The target is ribosome maturation factor RimP from Desulfovibrionaceae.

Target sequence: MEQGSLAKKVSQFVEPTIESMGLTLWGVEVTSANRPAVIIYIDSENGVSIDQCAEVSRDVGLMLEVEEVIDSAYVLEVSSPGLERKFFKPEQMSAYVGKKIDIALVFSLEGRKKFKGLLQETDEEGLLLKLEDQEDPIKIEWDRIKKAKLIHEFK

Starting minibinder sequence: ELRARMEPNPDDPDEVTFTFIGDDPEGRPVVLLTVTVRAPNAPRNDDGAEVTSVEVNPLLAEHGLTPEPIIALLVRRRQ

Predicted structure:
Amino acid sequence: MEQGSLAKKVSQFVEPTIESMGLTLWGVEVTSANRPAVIIYIDSENGVSIDQCAEVSRDVGLMLEVEEVIDSAYVLEVSSPGLERKFFKPEQMSAYVGKKIDIALVFSLEGRKKFKGLLQETDEEGLLLKLEDQEDPIKIEWDRIKKAKLIHEFK
Amino acid sequence: ELRARMEPNPDDPDEVTFTFIGDDPEGRPVVLLTVTVRAPNAPRNDDGAEVTSVEVNPLLAEHGLTPEPIIALLVRRRQ
């Protein structure tokens, strides 16, 4: 799961400020658009409130503008991870063993880029995913994974 | 679920719009509150952010919120 250079720069820059507020920086995403959105995902043990989103957006927004971290026009967005939580690094996924995960690969594996299944294990090499249509789980190495997110099943 | 968006005005670098987005009763994203402020001039007044507009969706109250504490956070100088 690889992060773009601007997302990595923003993450490194804002993480100390977010953590000083008692929050966790979950990840940073930058959209590909004429006016990109820089999306900062924050997490908290007790849940994220709108007051916390407001405080982060103001303080981080001022910091990014003053330090000119981003060279072009952009929109800053501060978000909780939501029901379909995106994963940005392998260590975030171990707490979600037993949950259904949606995986997108960097390159097709035998004509297939998307996998949905039950997360059975994670280790330093990859994850073990149980697919609905197969008896045996498959091992997917971390460097093959482009995107991973939690599947919300209620409905 | 909850998002705050900060959007600088490209034509006025001292002006910023904050948009707060939550879910309507059907789980669809909706703007709950929009606040436009003018950022303070650092040499004169670090506390001087001014509210220039506020637009409140009635659904904000259904989230148990009022606009005033949120606005206060947006204009307050951090200590």
């Amino acid at each position: 799961m690889e992060q773009g250079s601007l997302a990595k720069k923003v993450s490194q820059f804002v993480e100390p400020t977010i953590e000083s507020m008692g929050l966790t920086l979950w990840g940073v995403e930058v959209t590909s658009a004429n006016r990109p959105a820089v999306i900062i995902y924050i997490d908290s043990e007790n849940g994220v409130s709108i007051d916390q989103c407001a405080e982060v957006s103001r303080d981080v927004g001022l910091m990014l503008e003053v330090e000119e971290v981003i060279d072009s026009a952009y929109v800053l967005e501060v978000s909780s991870p939501g029901l379909e939580r995106k994963f940005f690094k392998p260590e975030q996924m171990s707490a979600y063993v037993g949950k259904k995960i949606d995986i997108a690969l960097v390159f097709s594996l035998e004509g297939r880029k998307k996998f949905k299944g039950l997360l059975q294990e994670t280790d330093e090499e990859g994850l073990l995913l149980k697919l609905e249509d197969q008896e045996d789980p498959i091992k997917i190495e971390w460097d093959r994974i482009k995107k991973a997110k939690l599947i919300h099943e209620f409905k | 679920e909850l998002r705050a968006r900060m959007e600088p005005n490209p034509d006025d670098p001292d002006e910023v719009t904050f948009t707060f987005i939550g879910d309507d009763p059907e789980g669809r994203p909706v703007v709950l509150l929009t606040v436009t402020v003018r950022a303070p001039n650092a040499p004169r007044n670090d506390d001087g952010a001014e509210v220039t507009s506020v637009e409140v969706n009635p659904l904000l109250a259904e989230h148990g919120l009022t606009p005033e504490p949120i606005i206060a956070l947006l204009v307050r100088r951090r200590q």

Nothing here has been measured; all structures and effects on binding are computed predictions.

The first candidate carries the binder edits p.Glu1Asn/p.Phe18Gly. Glu1 only grazes target Ser80 and Gly82, while Phe18, on the binder's second strand, rests against target Ser57 and Arg58. The model suggests that the pair leaves affinity about where it was, so the starting sequence remains the working design. Asn1 hydrogen bonds to target Ser79 and the Ser80 backbone, whereas Gly18 makes no lasting contact and binder Met6 and Ile70 lose packing. Gains and losses may offset each other.

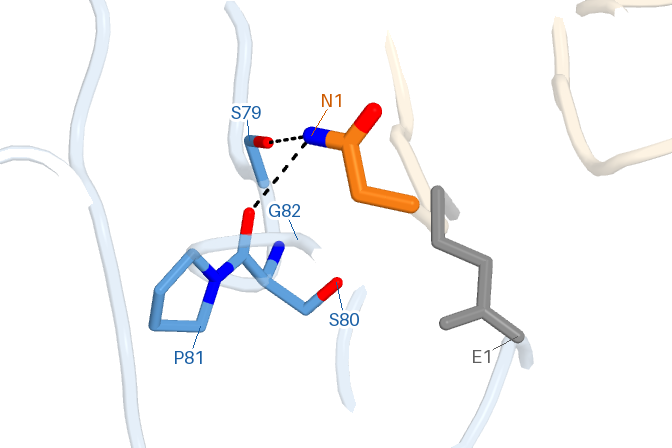
The edit p.Glu1Asn beside target Ser79, Ser80, Pro81 and Gly82, with the old side chain gray, the new one orange and target residues blue. The close-ups each come from a single predicted structure, whose polar contacts are dashed; the description keeps to bonds found in a majority of the models.

In p.Arg5Leu/p.Ile70Tyr, the binder exchanges a first-strand arginine that touches target Val75 and forms a salt bridge with Glu77, along with a second-helix isoleucine lying against target Ile50. Introducing both brings a predicted decline in binding, and neither is kept. The binder can no longer be placed reliably. A lost charge pair or crowding by the tyrosine ring could be responsible.

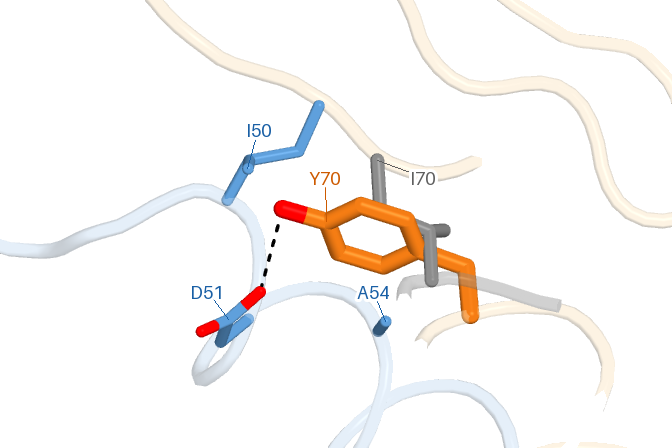
The edit p.Ile70Tyr near target Ile50, Asp51 and Ala54.

The pair p.Met6Gly/p.Leu74Tyr alters the same strand and helix. Binder Met6 contacts target Gly61 and Leu76 and pairs backbones with the latter; binder Leu74 just reaches target Ala54 and Arg58. According to the model, the edits greatly weaken the interface, and they are discarded. No dependable arrangement of the complex emerges. Glycine plausibly removes packing and loosens the strand, although the bulkier tyrosine may contribute.

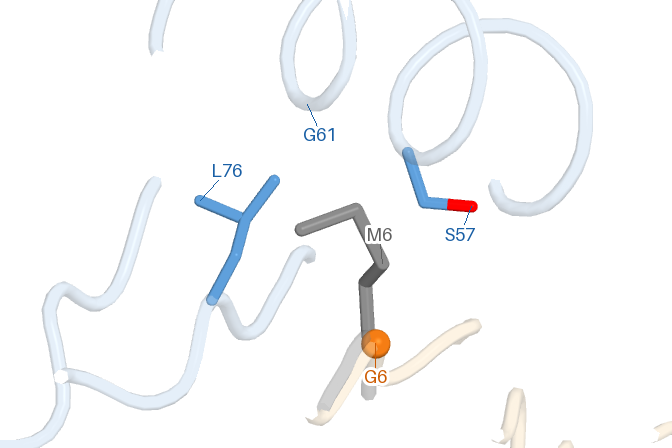
The edit p.Met6Gly, superimposed on the working design's pose, with target Ser57, Gly61 and Leu76.

The next candidate is p.Leu2Val/p.Pro69Glu. Leu2, just ahead of the binder's first strand, touches target Ser49 and Ile50 and hydrogen bonds through its backbone to Ser80, while binder Pro69 has no persistent partner. Predicted affinity is higher, and this becomes the working design. Val2 retains those contacts and adds target Val48 and Cys53, suggesting that a compact side chain fits better here. Elsewhere, binder Asp46, His63 and Leu65 gain packing as Ile70 loses it. Glu69 makes no stable contact, but removing proline from the second helix could also help.

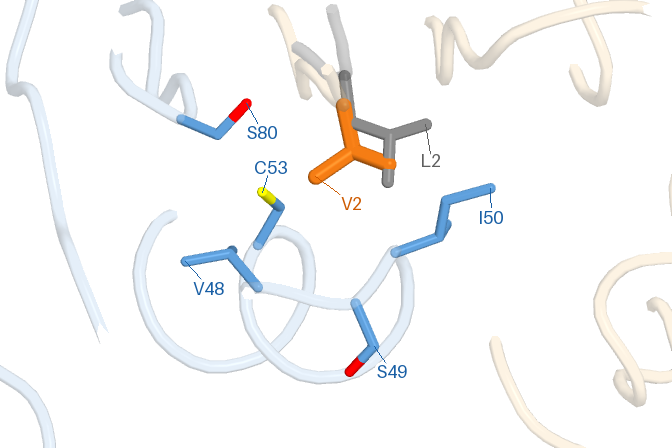
The edit p.Leu2Val among target Val48, Ser49, Ile50, Cys53 and Ser80.

With p.Val2Ala/p.Pro43Asp, that valine is shortened, and a binder loop proline that brushes target Leu62 becomes acidic. The model suggests essentially unchanged affinity, so the working design stands. Ala2 keeps the bonds to target Ser80 but no longer reaches Val48 or Cys53. Binder Asp43 finds no partner, and Arg44 and Asp46 lose contacts. The preserved backbone bonds may matter more than the extra packing.

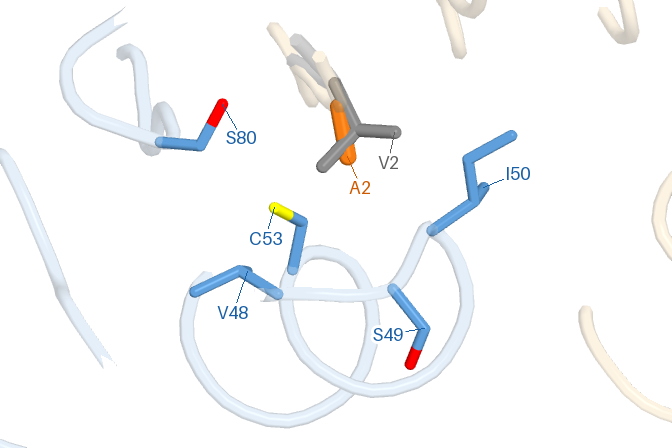
The edit p.Val2Ala with target Val48, Ser49, Ile50, Cys53 and Ser80.

Both edits in p.Glu7Asp/p.Arg77Lys conserve charge. Binder Glu7 lies against target Val75, and binder Arg77 has no regular contact. Making them yields no appreciable shift in computed binding, and they are not carried forward. Asp7 trades the packing for a salt bridge with target Arg35, perhaps an even exchange.

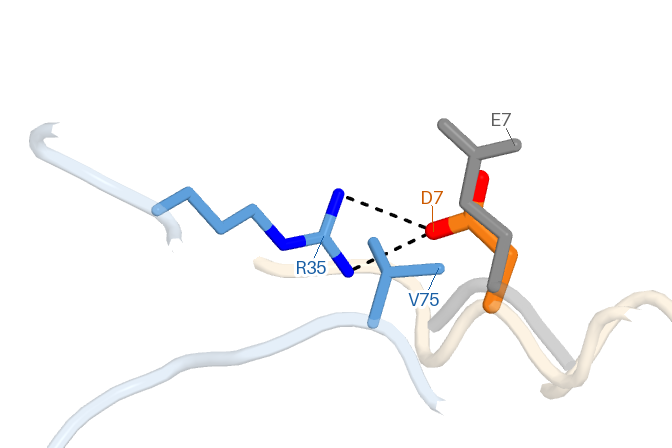
The edit p.Glu7Asp beside target Arg35 and Val75.

The candidate p.Pro58Glu/p.Glu69Ser changes a residue in each binder helix, neither in sustained contact with RimP. The model finds the interface about as strong as before, and the working design is retained. Neither replacement engages the target, which suggests that the earlier gain does not depend on glutamate itself at binder position 69.

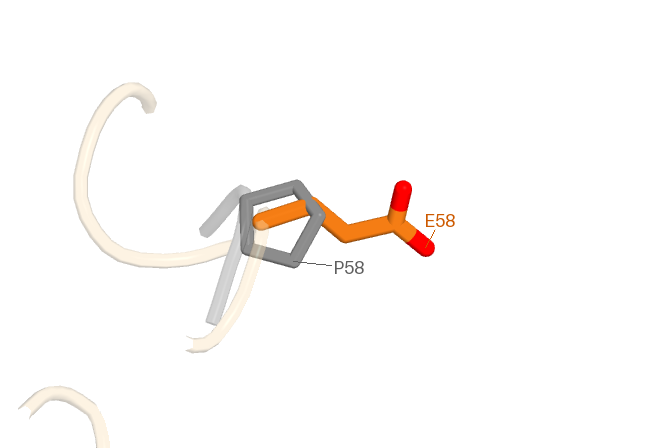
The edit p.Pro58Glu, with no target residue near enough to be drawn.

In p.Val2Trp/p.Arg77Gln, the edits fall on the valine nestled among target Val48, Ser49, Ile50 and Cys53, and on the binder's unengaged Arg77. Against the working design, predicted affinity is lower, and the pair is dropped. Trp2 misses target Val48 and Cys53 and loses part of the hydrogen bonding to Ser80, while binder Gln77 stays free. Packing also shifts elsewhere, as though the large indole ring changes how the binder sits.

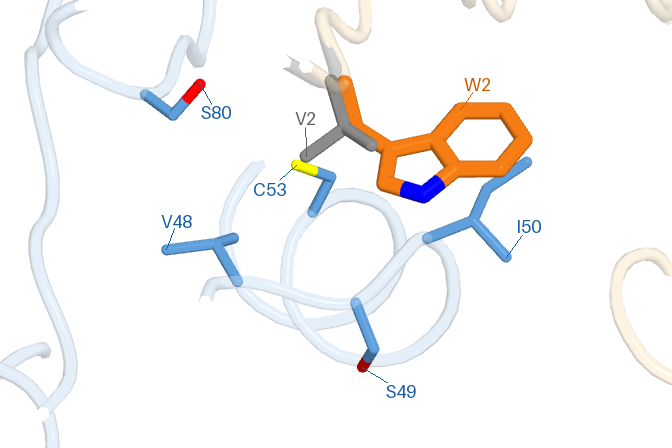
The edit p.Val2Trp among target Val48, Ser49, Ile50, Cys53 and Ser80.

The pair p.Glu1Met/p.Asp46Leu replaces two acidic loop residues. Binder Glu1 touches target Gly82, and binder Asp46 lies against target Arg58 in a salt bridge. The model suggests higher affinity than before, and both edits enter the working design. Met1 still touches target Gly82, while Leu46 meets target Leu62. Binder Asp47 takes over the salt bridge, and binder Arg44 hydrogen bonds to the backbone of target Glu65. The loop thus appears to gain hydrophobic contact without sacrificing charge pairing, although Met1 may share the credit.

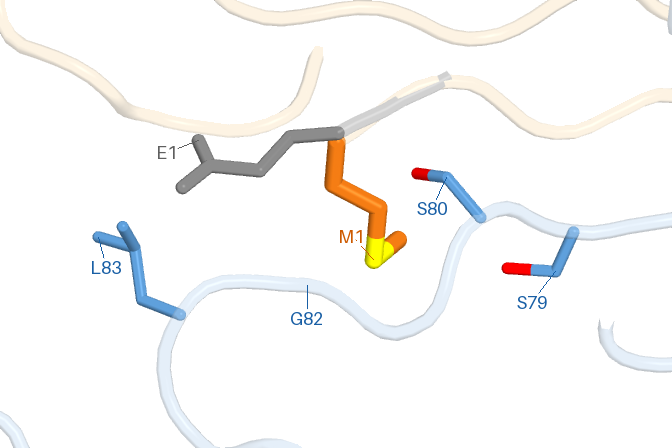
The edit p.Glu1Met near target Ser79, Ser80, Gly82 and Leu83.

With p.Arg3Phe/p.Arg5Tyr, two first-strand arginines become aromatic. Both form salt bridges with target Glu77, and they touch target Ser79 and Val75, respectively. Introducing the pair produces a steep decline in predicted binding, so the arginines stay. The complex has no trustworthy geometry to inspect, but depriving target Glu77 of both positive partners is a likely cause.

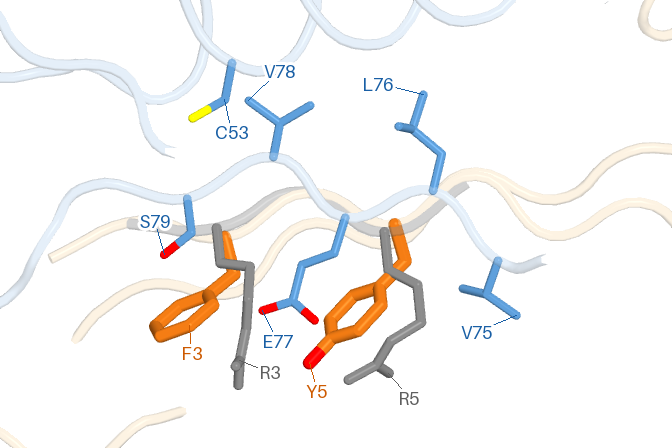
The edits p.Arg3Phe/p.Arg5Tyr opposite target Cys53 and the strand from Val75 to Ser79.

The candidate p.Ala4Pro/p.Arg76Thr alters two residues that bond through their backbones. Binder Ala4 pairs with target Val78 and touches Cys53, while binder Arg76 hydrogen bonds to target Arg58. The model reports a much weaker interface, and the candidate is set aside. Its placement on RimP is uncertain. Proline lacks an amide hydrogen and would be expected to disrupt strand pairing, though its effect is not isolated here.

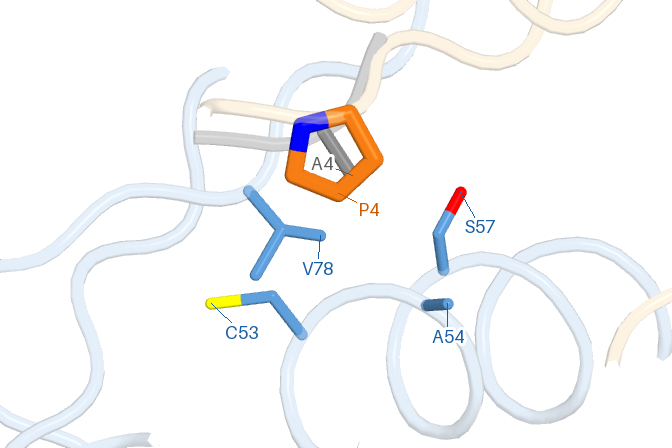
The edit p.Ala4Pro with target Cys53, Ala54, Ser57 and Val78.

In p.Arg5Ser/p.Asp47Lys, the outgoing binder residues are Arg5, which lies across target Val75 and Glu77, and Asp47, the charge partner of target Arg58. Computed affinity falls below that of the working design, which is kept. Ser5 only skims the target strand, and Lys47 holds no contact. The loss of either salt bridge, or both, could explain the decline.

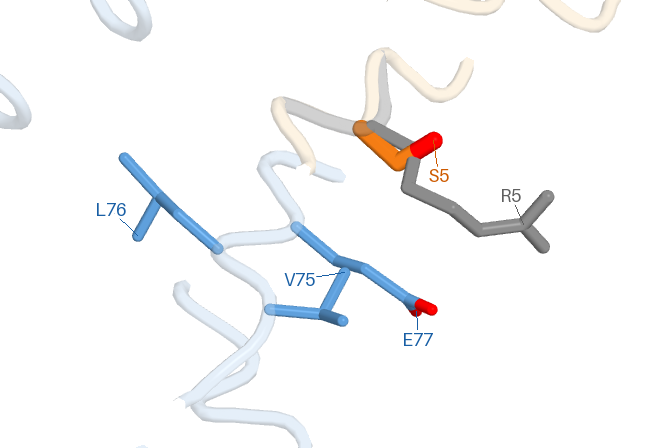
The edit p.Arg5Ser beside target Val75, Leu76 and Glu77.

The pair p.Pro10Asp/p.Arg76Asn concerns binder loops, where Pro10 lightly touches target Arg35 and the Arg76 backbone bonds to target Arg58. The model suggests that affinity stays roughly level, and neither edit is adopted. Asn76 preserves the bond, as is reasonable for a backbone interaction. Asp10 adds a salt bridge with target Arg35, which may be too exposed to contribute much.

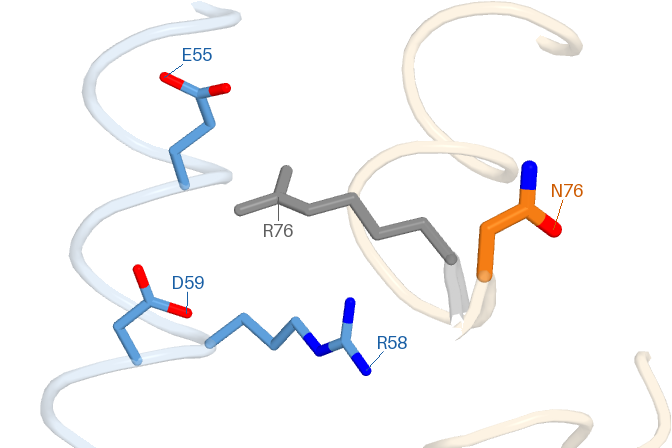
The edit p.Arg76Asn near target Glu55, Arg58 and Asp59.

With p.Glu26Asp/p.Ile70Val, two binder side chains are trimmed. Glu26 sits in a loop without a target partner, and Ile70 now only brushes target Ile50 and Ala54. These edits bring no real shift in predicted binding and are left behind. Each replacement behaves like its predecessor, consistent with a peripheral role, while binder Leu73 gains contact with target Glu55 and binder His63 loses target Ile50.

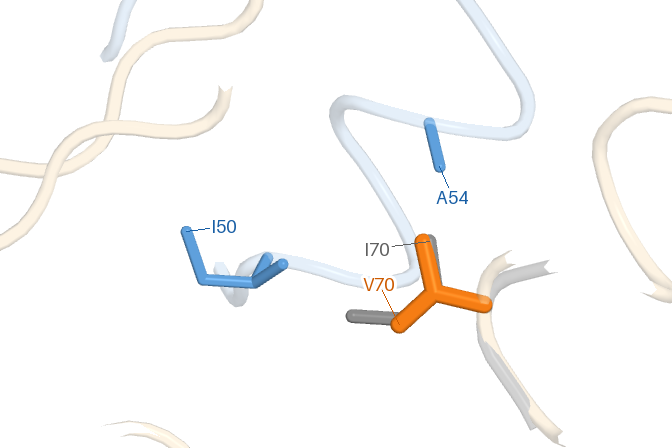
The edit p.Ile70Val beside target Ile50 and Ala54.

The candidate p.Arg5Val/p.Leu46Ala revisits the arginine paired with target Glu77 and the leucine resting on target Leu62. In the model it weakens the interface, so the working design is unchanged. Val5 touches target Glu77 but cannot complement its charge, and binder Arg3 loses its own bridge there. Ala46 falls short of target Leu62, and binder Arg44 rearranges its contacts. Lost charge pairing and lost packing may both count.

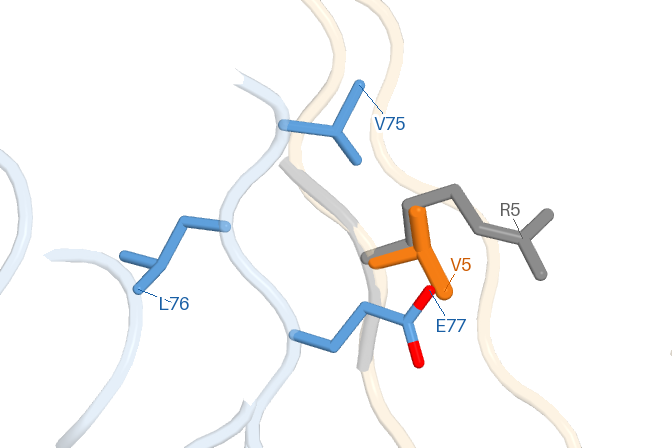
The edit p.Arg5Val opposite target Val75, Leu76 and Glu77.

In p.Leu32Phe/p.Leu74Tyr, two binder leucines become aromatic. Leu32, on the third strand, touches target Ile50; Leu74 touches target Ala54 and bonds through its backbone to Arg58. Predicted affinity is lower than for the working design, and both leucines remain. Phe32 still meets target Ile50, and Tyr74 adds hydrogen bonds to target Ser57 and the Ala54 backbone, while binder Met6 loses target Gly61. These contacts do not readily explain the decline, though crowding is possible.

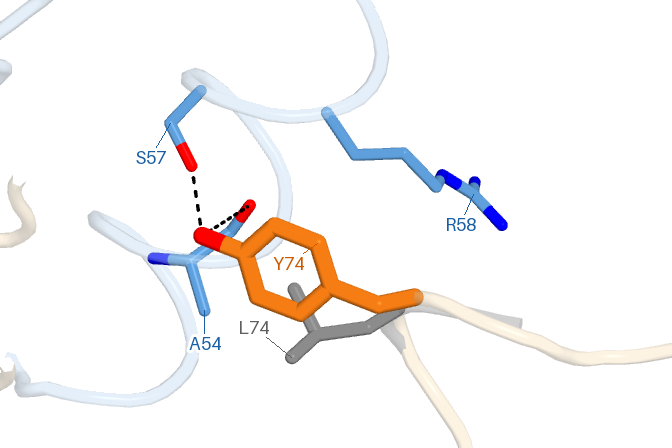
The edit p.Leu74Tyr with target Ala54, Ser57 and Arg58.

The pair p.Met6Leu/p.Arg78Gln replaces the methionine against target Gly61 and Leu76 and a binder tail arginine that bridges to target Asp59. The model suggests affinity much as before, and the pair is not retained. Leu6 keeps its packing and backbone bond with target Leu76 but loses Gly61. Binder Gln78 makes no stable contact, while Leu46 gains target Arg58. The tail salt bridge appears dispensable.

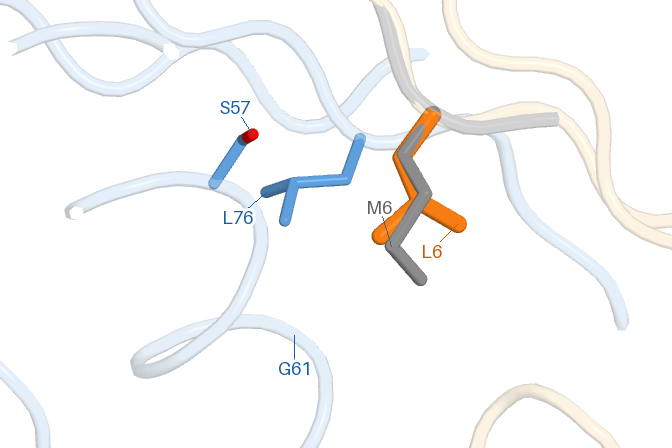
The edit p.Met6Leu near target Ser57, Gly61 and Leu76.

With p.Met6Arg/p.Leu65Thr, the same methionine changes alongside a binder loop leucine that lies on target Ile50 and Asp51. Introducing both gives a predicted improvement in binding, and they join the working design. Arg6 maintains methionine's contacts, probably through the aliphatic part of its side chain, and Thr65 hydrogen bonds to target Asp51. Binder Ile70 settles against target Ile50 and Asp51, although binder Val2 and Leu74 lose some packing and Glu69 approaches the like charge of target Asp51. A hydroxyl may suit that acidic neighbour better than leucine does, but the two edits cannot be separated.

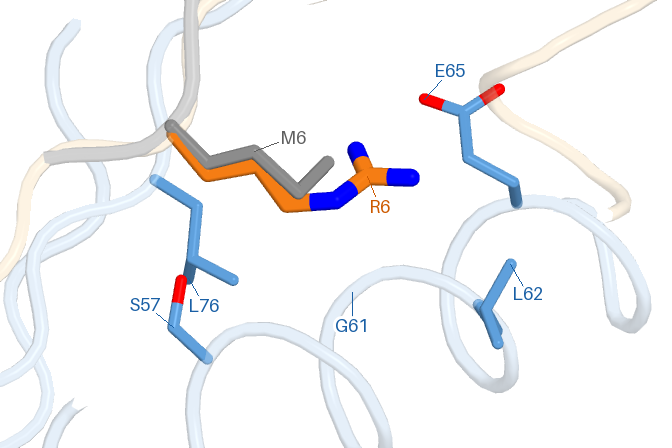
The edit p.Met6Arg among target Ser57, Gly61, Leu62, Glu65 and Leu76.

The best design overall carries p.Glu1Met/p.Leu2Val/p.Met6Arg/p.Asp46Leu/p.Leu65Thr/p.Pro69Glu. It is predicted to bind far better than the starting design, and its interface is modelled with confidence.

Final sequence: MVRARREPNPDDPDEVTFTFIGDDPEGRPVVLLTVTVRAPNAPRNLDGAEVTSVEVNPLLAEHGTTPEEIIALLVRRRQ

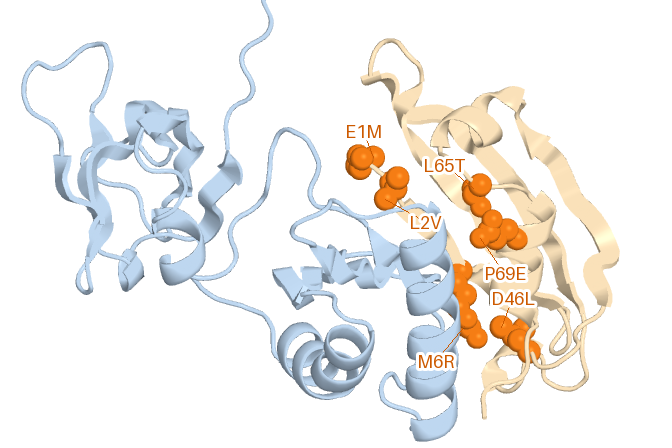
The whole final complex, with the target pale blue, the binder pale orange and side chains that differ from the start as orange spheres.

Against RimP, the predictions favor a binder whose positions 2, 4 and 6 pair backbones with target Ser80, Val78 and Leu76. Along this binder segment, they prefer a compact valine or alanine at position 2, retain alanine at 4 against target Cys53, and place arginines at 3 and 5 to complement target Glu77. Position 6 accepts methionine, leucine or arginine, each with enough aliphatic length to reach target Leu76.

Over the target's helical surface, the favored design mixes hydrophobic and polar contacts. Binder Phe20, Leu32 and Ile70 gather around target Ile50, and binder Leu46 covers target Leu62. Binder Thr65 offers a hydrogen bond to target Asp51, while binder Asp47 and the backbone near the end of the second helix hold target Arg58.

The predictions argue against proline at binder position 4, glycine at 6, bulky aromatics at 2 or 74, and removal of the arginines facing target Glu77, although each of these inferences rests on paired edits. Adding or removing peripheral salt bridges, as at binder positions 10 and 78, makes little computed difference.